# Fitting a helical minibinder to a fatty acid-binding-like protein

Methionine, leucine and valine side chains offer a binder plenty of grease but little sense of direction. Backbone groups and charged side chains offer direction, but must give up water to take a partner. The site considered here, on fatty acid-binding-like protein 3 from Trichinellida, presents both kinds of surface, and a binder has to cover the first while accommodating the second.

The target sequence is: MERFLGKYHGVGTENMDEYFKARGMVWPLRKMILSMMDPKNAKREFSEMGDGNFIYKDIGSTRTPVNWSFRLGETFTSTSYDGKQHKILFEFDPSGLKLLEKHEIVDEPESQQIYEHYLDNGQLIWVLKIKDTSAKWFYVREQ

The starting binder, 63 residues long with two helices, is: EEEEEEDEELVALQYKIIAAIKAIIRERKARNGGKLTEEDKQYVFNKAMDDIYFLFDLRRRRQ

Here is the predicted structure of the unmutated complex.
């Protein structure tokens, strides 16, 4: 977790038009949203409370700003990006390089979603997936 | 699968969202002398994402 701790702001995205299209968004809506999107308005934070407890914040990249307290490997329930209650789990992948963010909507066991966080050349990368399409948000660390 | 059977309805709802967002843009421009501020752009983005997540949540639930 130590590598991920810090405050970040967005600097770019990759493949968001195809991601929105794969989610079923019509072209005029995709164009409108992409024209209003400014990655610099997205703020993301990982911090620690101590004793293995962490805080994750996300503002400006999704529908609902989030502020979650979590422990690695322990499922918790909170309001997620879509404004619904999710069971959420943060854990590292087998390599230890990717922080996985696993979601299941409460009472919907087939609703599993996995987001990925990793570091590349000093940037934080957030990966969003739907079917065979993936998109990325790129963040730089703030001081 | 079953979500494909609702595509026409979800498409129609998206056009209603587009119309609503255009009205918001028009109103915000009227406040600011024909321009959108950065705060206005963020507001429009957040509103659009709220509506979109709601639509796609309905589609994804499969019920």
């Amino acid at each position: 977790m130590e590598r991920f701790l810090g405050k970040y702001h967005g600097v770019g995205t990759e493949n968001m038009d195809e991601y929105f299209k794969a989610r079923g968004m019509v072209w005029p809506l995709r164009k409108m949203i992409l024209s209003m999107m400014d990655p610099k308005n997205a703020k993301r934070e990982f911090s620690e409370m101590g004793d293995g407890n962490f805080i994750y914040k996300d503002i400006g990249s999704t529908r609902t700003p989030v502020n979650w307290s979590f422990r690695l490997g322990e499922t918790f329930t909170s309001t997620s990006y879509d404004g619904k209650q999710h069971k959420i789990l943060f854990e590292f992948d087998p390599s230890g390089l990717k922080l996985l963010e696993k979601h299941e909507i409460v009472d919907e066991p087939e609703s599993q979603q996995i987001y990925e966080h990793y570091l590349d050349n000093g940037q934080l990368i957030w990966v969003l997936k739907i079917k065979d399409t993936s998109a990325k948000w790129f963040y730089v660390r703030e001081q | 699968e079953e979500e494909e059977e609702e595509d026409e309805e979800l498409v129609a709802l998206q056009y209603k969202i587009i119309a609503a967002i255009k009205a918001i843009i028009r109103e915000r421009k009227a406040r600011n002398g024909g321009k959108l501020t950065e705060e206005d752009k963020q507001y429009v983005f957040n509103k659009a994402m709220d509506d979109i997540y709601f639509l796609f949540d309905l589609r994804r639930r499969r019920q």

All structures and changes in binding described here come from computation, and none is confirmed by experiment. Each design makes substitutions in the template, meaning the best binder so far, and is compared with it.

1. The first design changes Leu36 to Arg, Glu38 to Ala and Arg62 to Lys. Leu36, in the binder's loop, rests on target Met36, while on the second helix Glu38 lies near the like-charged target Asp38 and Arg62 has no regular partner. For this trio, the model expects binding to fall. No reliable pose emerges. A charge beside the methionine may outweigh any relief from repulsion, but the three effects cannot be separated.

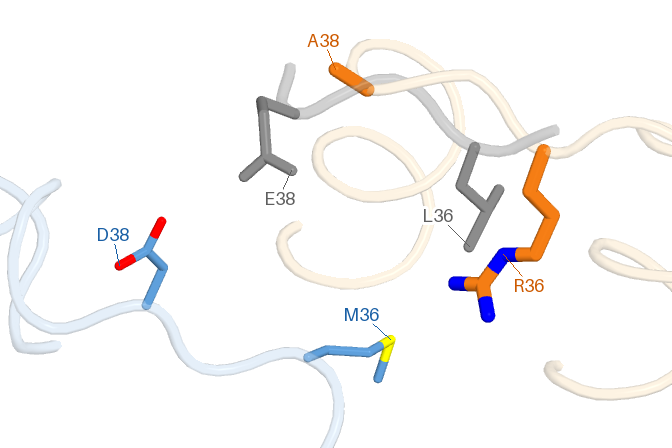
Leu36 to Arg and Glu38 to Ala near target Met36 and Asp38, with old side chains gray, new ones orange and target residues blue. Each close-up shows one of several predicted models, with close polar atoms joined by dashes; some don't hold up in repeat predictions, and the text doesn't count them.

2. Val44, on the second helix against target Met36, becomes Leu, and the unengaged Arg62 becomes Asn. Binding-wise, the variant is predicted to be about unchanged. Leu44 still touches that methionine, but binder Leu36 and Lys41 lose it, so the larger side chain may simply redistribute the packing.

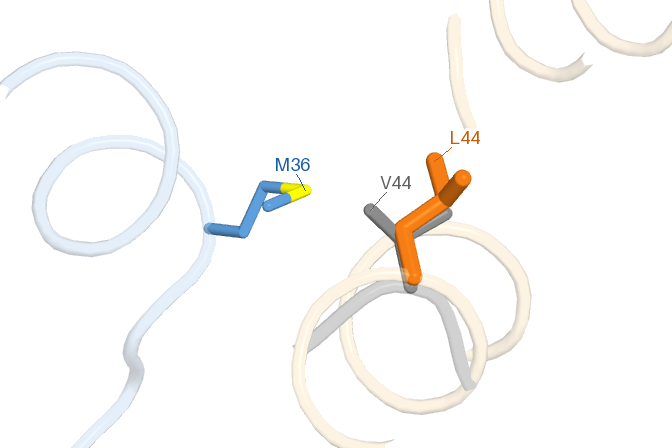
Val44 to Leu beside target Met36.

3. Tyr15, on the first helix against target Val26, becomes Arg, again with Arg62 to Asn. Assuming the binder acquires both, the modelled complex will be about as stable as before. Neither new residue finds a lasting partner, which suggests that the tyrosine's contact is dispensable here.

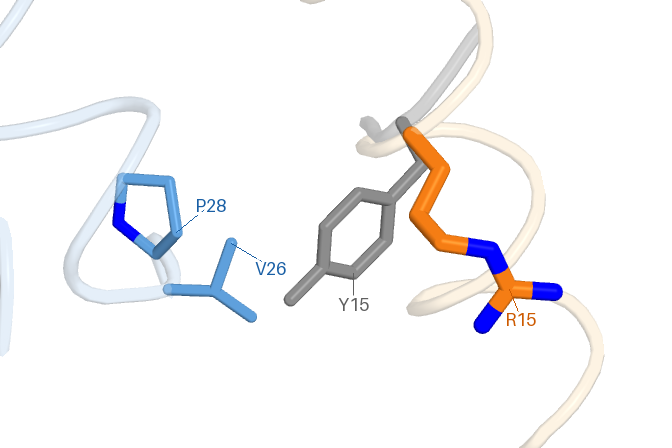
Tyr15 to Arg near target Val26 and Pro28.

4. Tyr15 now trades its place on target Val26 for a His, and Gln42, which grazes target Asn41 and Gly60, becomes Glu. The pair is a predicted loss for binding, and the model cannot place the binder with confidence. Since Arg is tolerated at 15, losing the tyrosine seems an insufficient explanation; either the histidine itself or the new acid could be responsible.

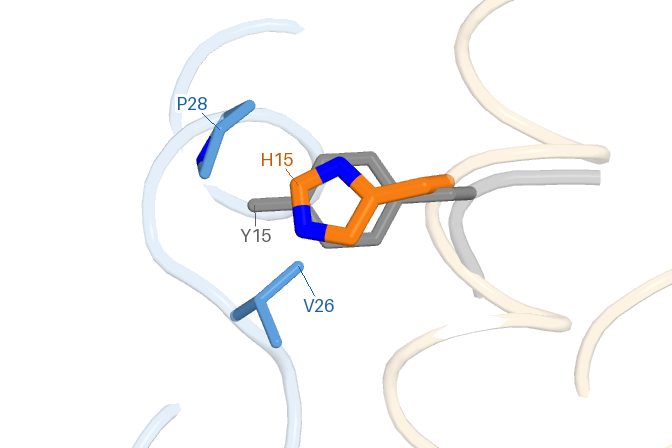
Tyr15 to His near target Val26 and Pro28.

5. This design changes Asp50 to His and Tyr53 to Phe on the second helix. Asp50 forms a salt bridge with target Arg63, and Tyr53 lies against target Arg63 and Asp82. Next to the template, the variant is expected to bind about equally well. His50 hydrogen-bonds to Arg63, perhaps compensating for the lost bridge, while Phe53 keeps both contacts and adds target Arg23.

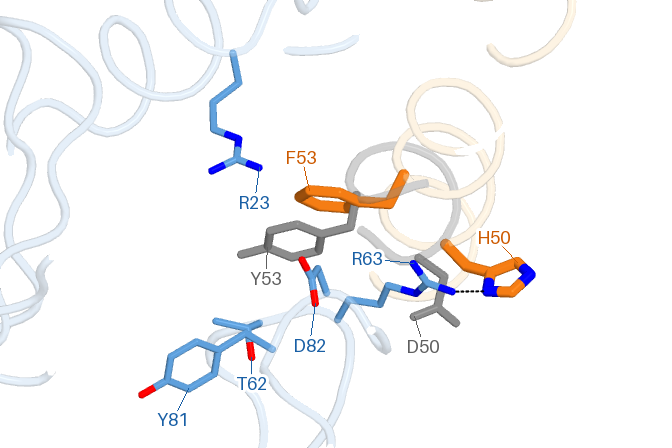
Asp50 to His and Tyr53 to Phe among target Arg23, Thr62, Arg63, Tyr81 and Asp82.

6. Tyr53, beside target Arg63 and Asp82, again becomes Phe, now with Leu10 to Val and Arg59 to His. Leu10 has no settled contact; Arg59 hydrogen-bonds to the backbone of target Arg23 but sits near the positive target Lys131. The model expects binding to rise, and this becomes the template. Phe53 meets target Arg23, Met25 and Arg63, while Val10 and His59 have no steady partners. Removing the repulsion at 59 may help, though no substitution can be credited individually.

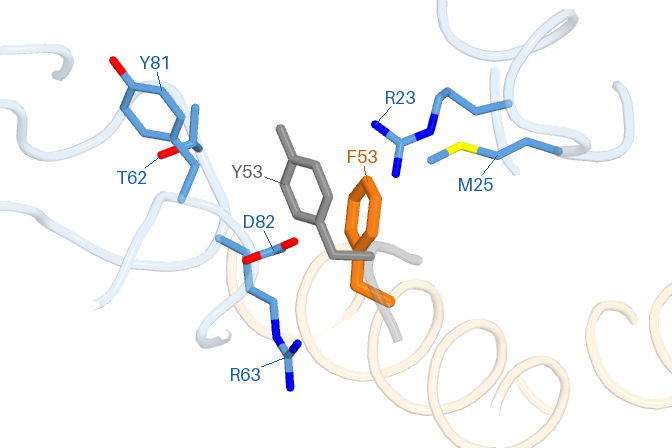
Tyr53 to Phe among target Arg23, Met25, Thr62, Arg63, Tyr81 and Asp82.

7. Next come Gln14 to Tyr, Asp50 to Asn and Phe56 to His. Gln14, on the first helix, hydrogen-bonds to the backbone of target Gly24 and Val26; Asp50 now only brushes target Arg63; Phe56, on the second helix, covers target Arg23, Gly24 and Met25. Predicted binding is severely impaired. The binder shifts, with Tyr14 moving to target Pro28 and Met32, His56 leaving Arg23 and Asn50 hydrogen-bonding to Arg63. The lost backbone bonds, which a bulky ring cannot reproduce, are a plausible cause.

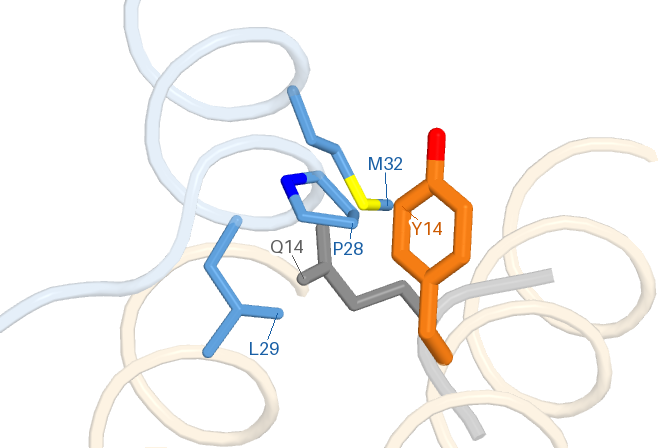
Gln14 to Tyr near target Pro28, Leu29 and Met32, with the old binder overlaid on the new pose.

8. Val44, against target Met36, becomes Ile, and Phe56, over target Arg23, Gly24 and Met25, becomes His. With both in place, the computed complex is less stable. Ile44 keeps its contact, but His56 just skims Arg23. The smaller, more polar ring probably covers this patch poorly, although the isoleucine may contribute too.

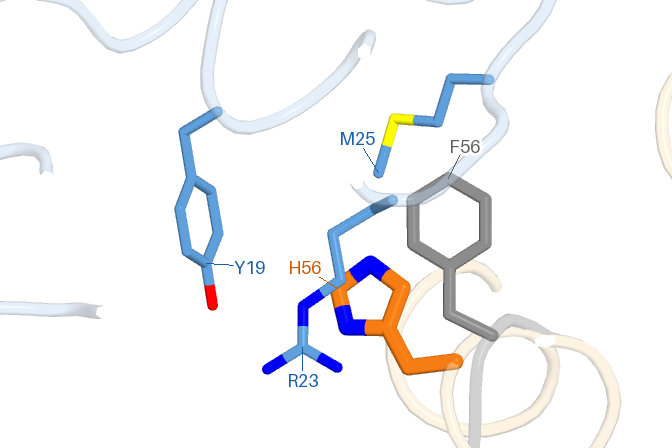
Phe56 to His near target Tyr19, Arg23 and Met25, with the old binder overlaid on the new pose.

9. Gln14, bonded to the backbone of target Gly24 and Val26, shortens to Asn, and Phe53, against target Arg23, Met25 and Arg63, returns to Tyr. The combination is a large predicted gain for binding and becomes the template. Asn14 keeps both hydrogen bonds, and Tyr53 settles against target Thr62, Arg63, Tyr81 and Asp82. Binder Ile17 also reaches target Leu29. A shorter amide may make the same bonds with less flexibility to surrender, while the hydroxyl at 53 may suit its polar neighbors; their shares are unknown.

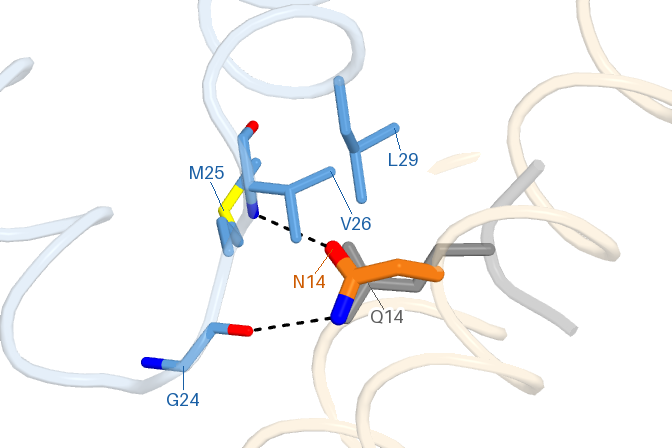
Gln14 to Asn beside target Gly24, Met25, Val26 and Leu29.

10. Asn14, holding the backbone of target Gly24 and Val26, becomes Leu, and Val44, on target Met36, also becomes Leu. Compared with the template, the variant is predicted to bind far worse. The binder adopts a different pose, with Leu14 on target Pro28 and Met32 and Leu44 disengaged. Leu44 was tolerated earlier, so suspicion falls on position 14: leucine is about the size of asparagine, but its side chain cannot hydrogen-bond.

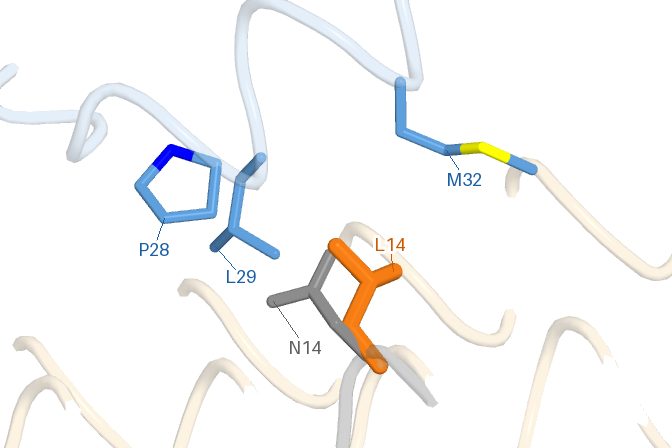
Asn14 to Leu near target Pro28, Leu29 and Met32, with the old binder overlaid on the new pose.

11. On the second helix, Phe45, touching target Ile33 and Met37, becomes Leu, and Arg61, near the like-charged target Lys84, becomes Lys. The model expects binding to rise, and both substitutions enter the template. Leu45 keeps its partners and adds target Met36. Lys61 remains near Lys84 but forms a salt bridge with target Glu108. Snugger aliphatic packing, the charge pair or both could explain the gain.

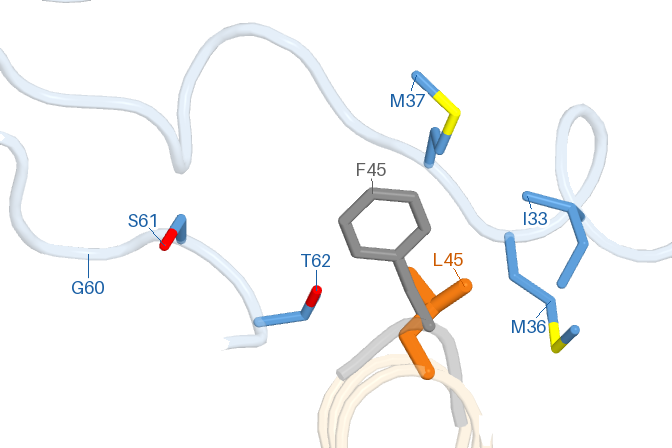
Phe45 to Leu among target Ile33, Met36, Met37, Gly60, Ser61 and Thr62.

12. Phe54, with no regular partner, becomes Glu, and Phe56, against target Phe20, Arg23 and Met25, becomes Met. Predicted binding is essentially unchanged. Glu54 only brushes target Lys84, while Met56 retains Phe20 and Arg23. A sizeable nonpolar side chain seems sufficient at 56, even without a ring.

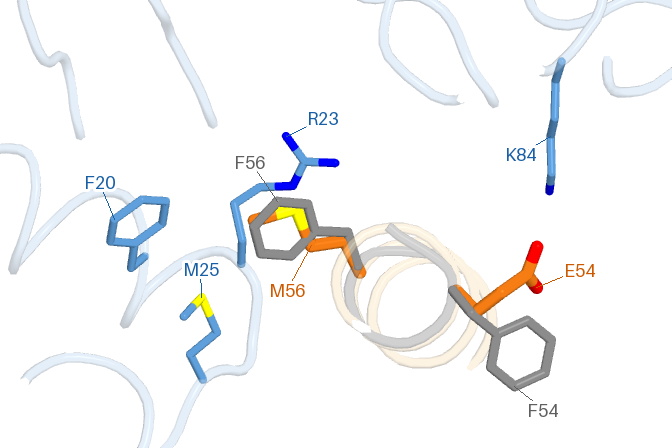
Phe54 to Glu and Phe56 to Met near target Phe20, Arg23, Met25 and Lys84.

13. Glu6, in the binder's opening loop, becomes Leu, and Arg26, on the first helix, becomes Ala; neither normally touches the target. With these two, the modelled complex is about as stable as before. Ala26 stays unengaged, Leu6 reaches target Gly24, and binder His59 bonds to the backbone of target Ala22. These additions may be too exposed to count for much.

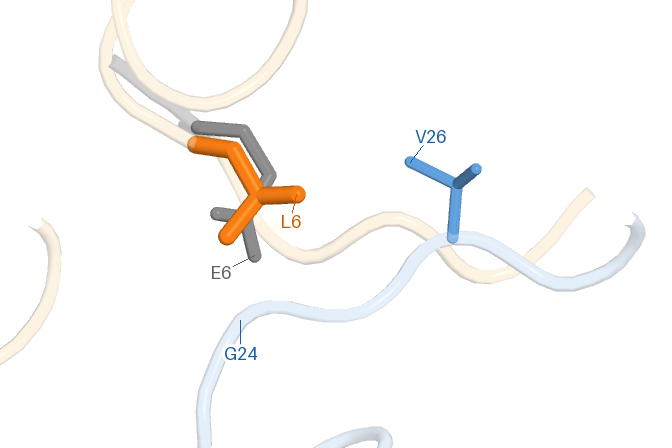
Glu6 to Leu near target Gly24 and Val26.

14. Ile52, on the second helix against target Met25 and Ile33, becomes Val, and the unpartnered Phe54 becomes Glu. The pair is predicted to be roughly binding-neutral. Val52 keeps only Met25 and Glu54 finds no partner, suggesting that position 52 can spare a carbon.

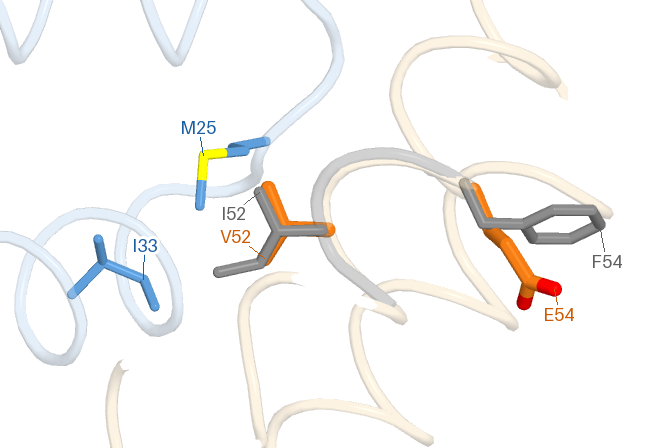
Ile52 to Val and Phe54 to Glu, shown with target Met25 and Ile33.

15. This design combines Glu8 to Pro, Ile52 to Val and Phe56 to Met. Glu8, early in the first helix, has no stable contact; Ile52 touches target Met25 and Ile33, and Phe56 touches target Phe20, Arg23 and Met25. The variant is expected to bind about as well as the template. Val52 keeps both partners, Met56 loses only Met25, and Pro8 stays off the target. The nonpolar face survives, and proline is often accommodated near the start of a helix.

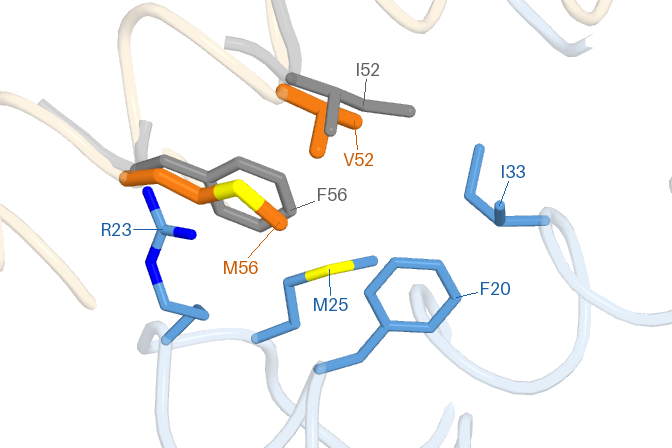
Ile52 to Val and Phe56 to Met among target Phe20, Arg23, Met25 and Ile33.

16. Here Ile17 becomes Arg, Phe56 becomes Gln and Arg60 becomes Asn. Ile17 rests on target Leu29, Phe56 covers target Phe20, Arg23 and Met25, and Arg60 forms a salt bridge with target Glu108 while touching Ser111. The model expects binding to fall sharply and finds no trustworthy pose. Two nonpolar contacts turn polar and a charge pair disappears, and any of these could be to blame.

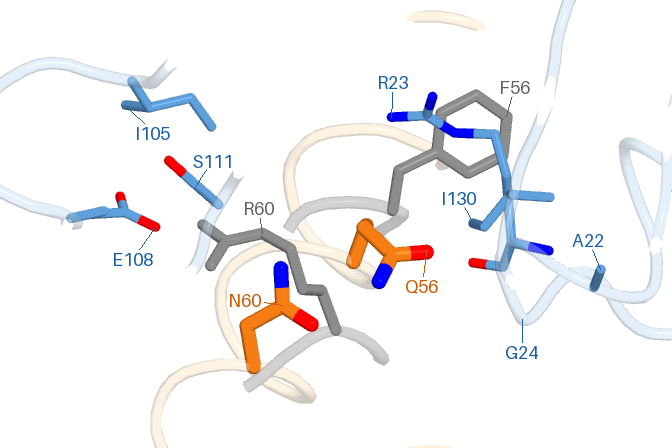
Phe56 to Gln and Arg60 to Asn near target Ala22, Arg23, Gly24, Ile105, Glu108, Ser111 and Ile130.

17. Glu6 in the opening loop and Ile24 on the first helix, both without steady partners, become Leu. Binding-wise, the prediction is about unchanged. Leu24 stays out of contact, Leu6 again meets target Gly24, and binder Glu3 pairs with target Lys21. Once more, extra contacts at the rim appear to add little.

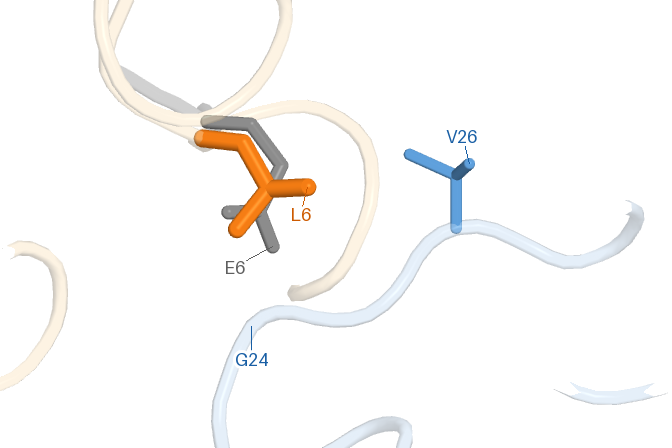
Glu6 to Leu beside target Gly24 and Val26.

18. Three substitutions fall on the second helix: Gln42 to Lys, Phe56 to Pro and Arg60 to Asp. Gln42 hydrogen-bonds to target Asn41, Phe56 lies on target Phe20, Arg23 and Met25, and Arg60 pairs with target Glu108. With all three, the computed complex is far less stable. Lys42 keeps its bond, but the pose shifts, Pro56 scarcely reaches Arg23, and Asp60 faces the like-charged Glu108. Binder Asp57 also loses its bridge to target Lys84. Proline probably distorts the helix, while the reversed charge turns attraction into repulsion.

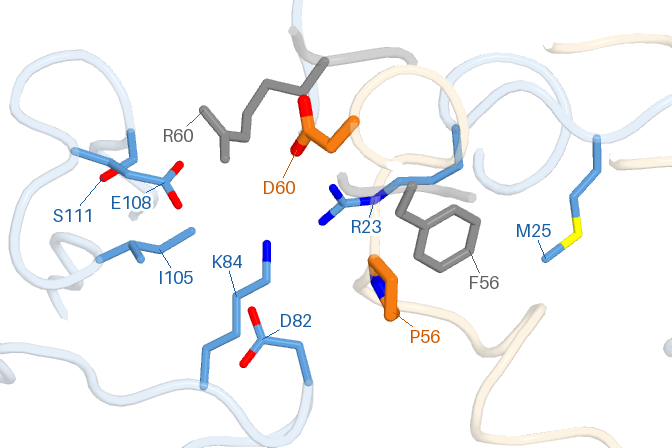
Phe56 to Pro and Arg60 to Asp near target Arg23, Met25, Asp82, Lys84, Ile105, Glu108 and Ser111.

The best binder overall is design 11, which has a confidently modelled interface and is predicted to bind far better than the start. It carries Leu10 to Val, Gln14 to Asn, Phe45 to Leu, Arg59 to His and Arg61 to Lys.

Its sequence is: EEEEEEDEEVVALNYKIIAAIKAIIRERKARNGGKLTEEDKQYVLNKAMDDIYFLFDLHRKRQ

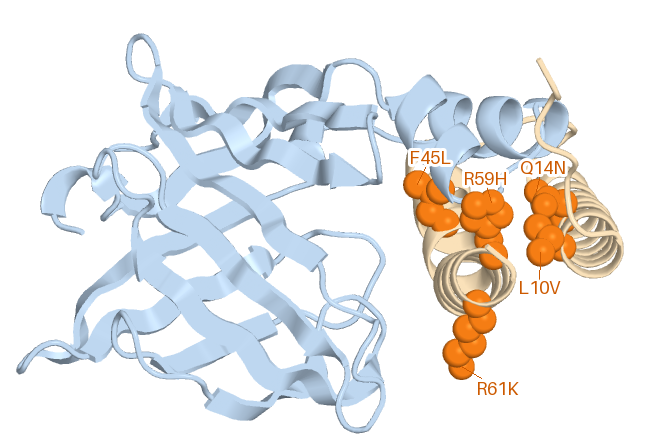
The final complex, with the target pale blue, the binder pale orange and side chains that differ from the start as orange spheres.

For this target, the predictions favor an amide at binder position 14, with Asn in the best design, to hydrogen-bond to the backbone of target Gly24 and Val26. Around it they favor a nonpolar face: binder Ile17, Ile18 and Ile21 over target Pro28, Leu29 and Met32, and Val44, Leu45 and Ile52 over target Met25, Ile33, Met36 and Met37. Position 56 suits Phe or Met against target Phe20 and Arg23.

At the polar end, the favored arrangement sets binder Asp50 and Tyr53 against target Arg63, Asp57 against target Lys84, and Arg60 and Lys61 against target Glu108. Judging from substitutions made in combination, the things to avoid are Leu or Tyr at 14, a polar residue or proline at 56, and loss of the positive charge at 60. Extra contacts from the binder's opening loop bring no clear predicted benefit.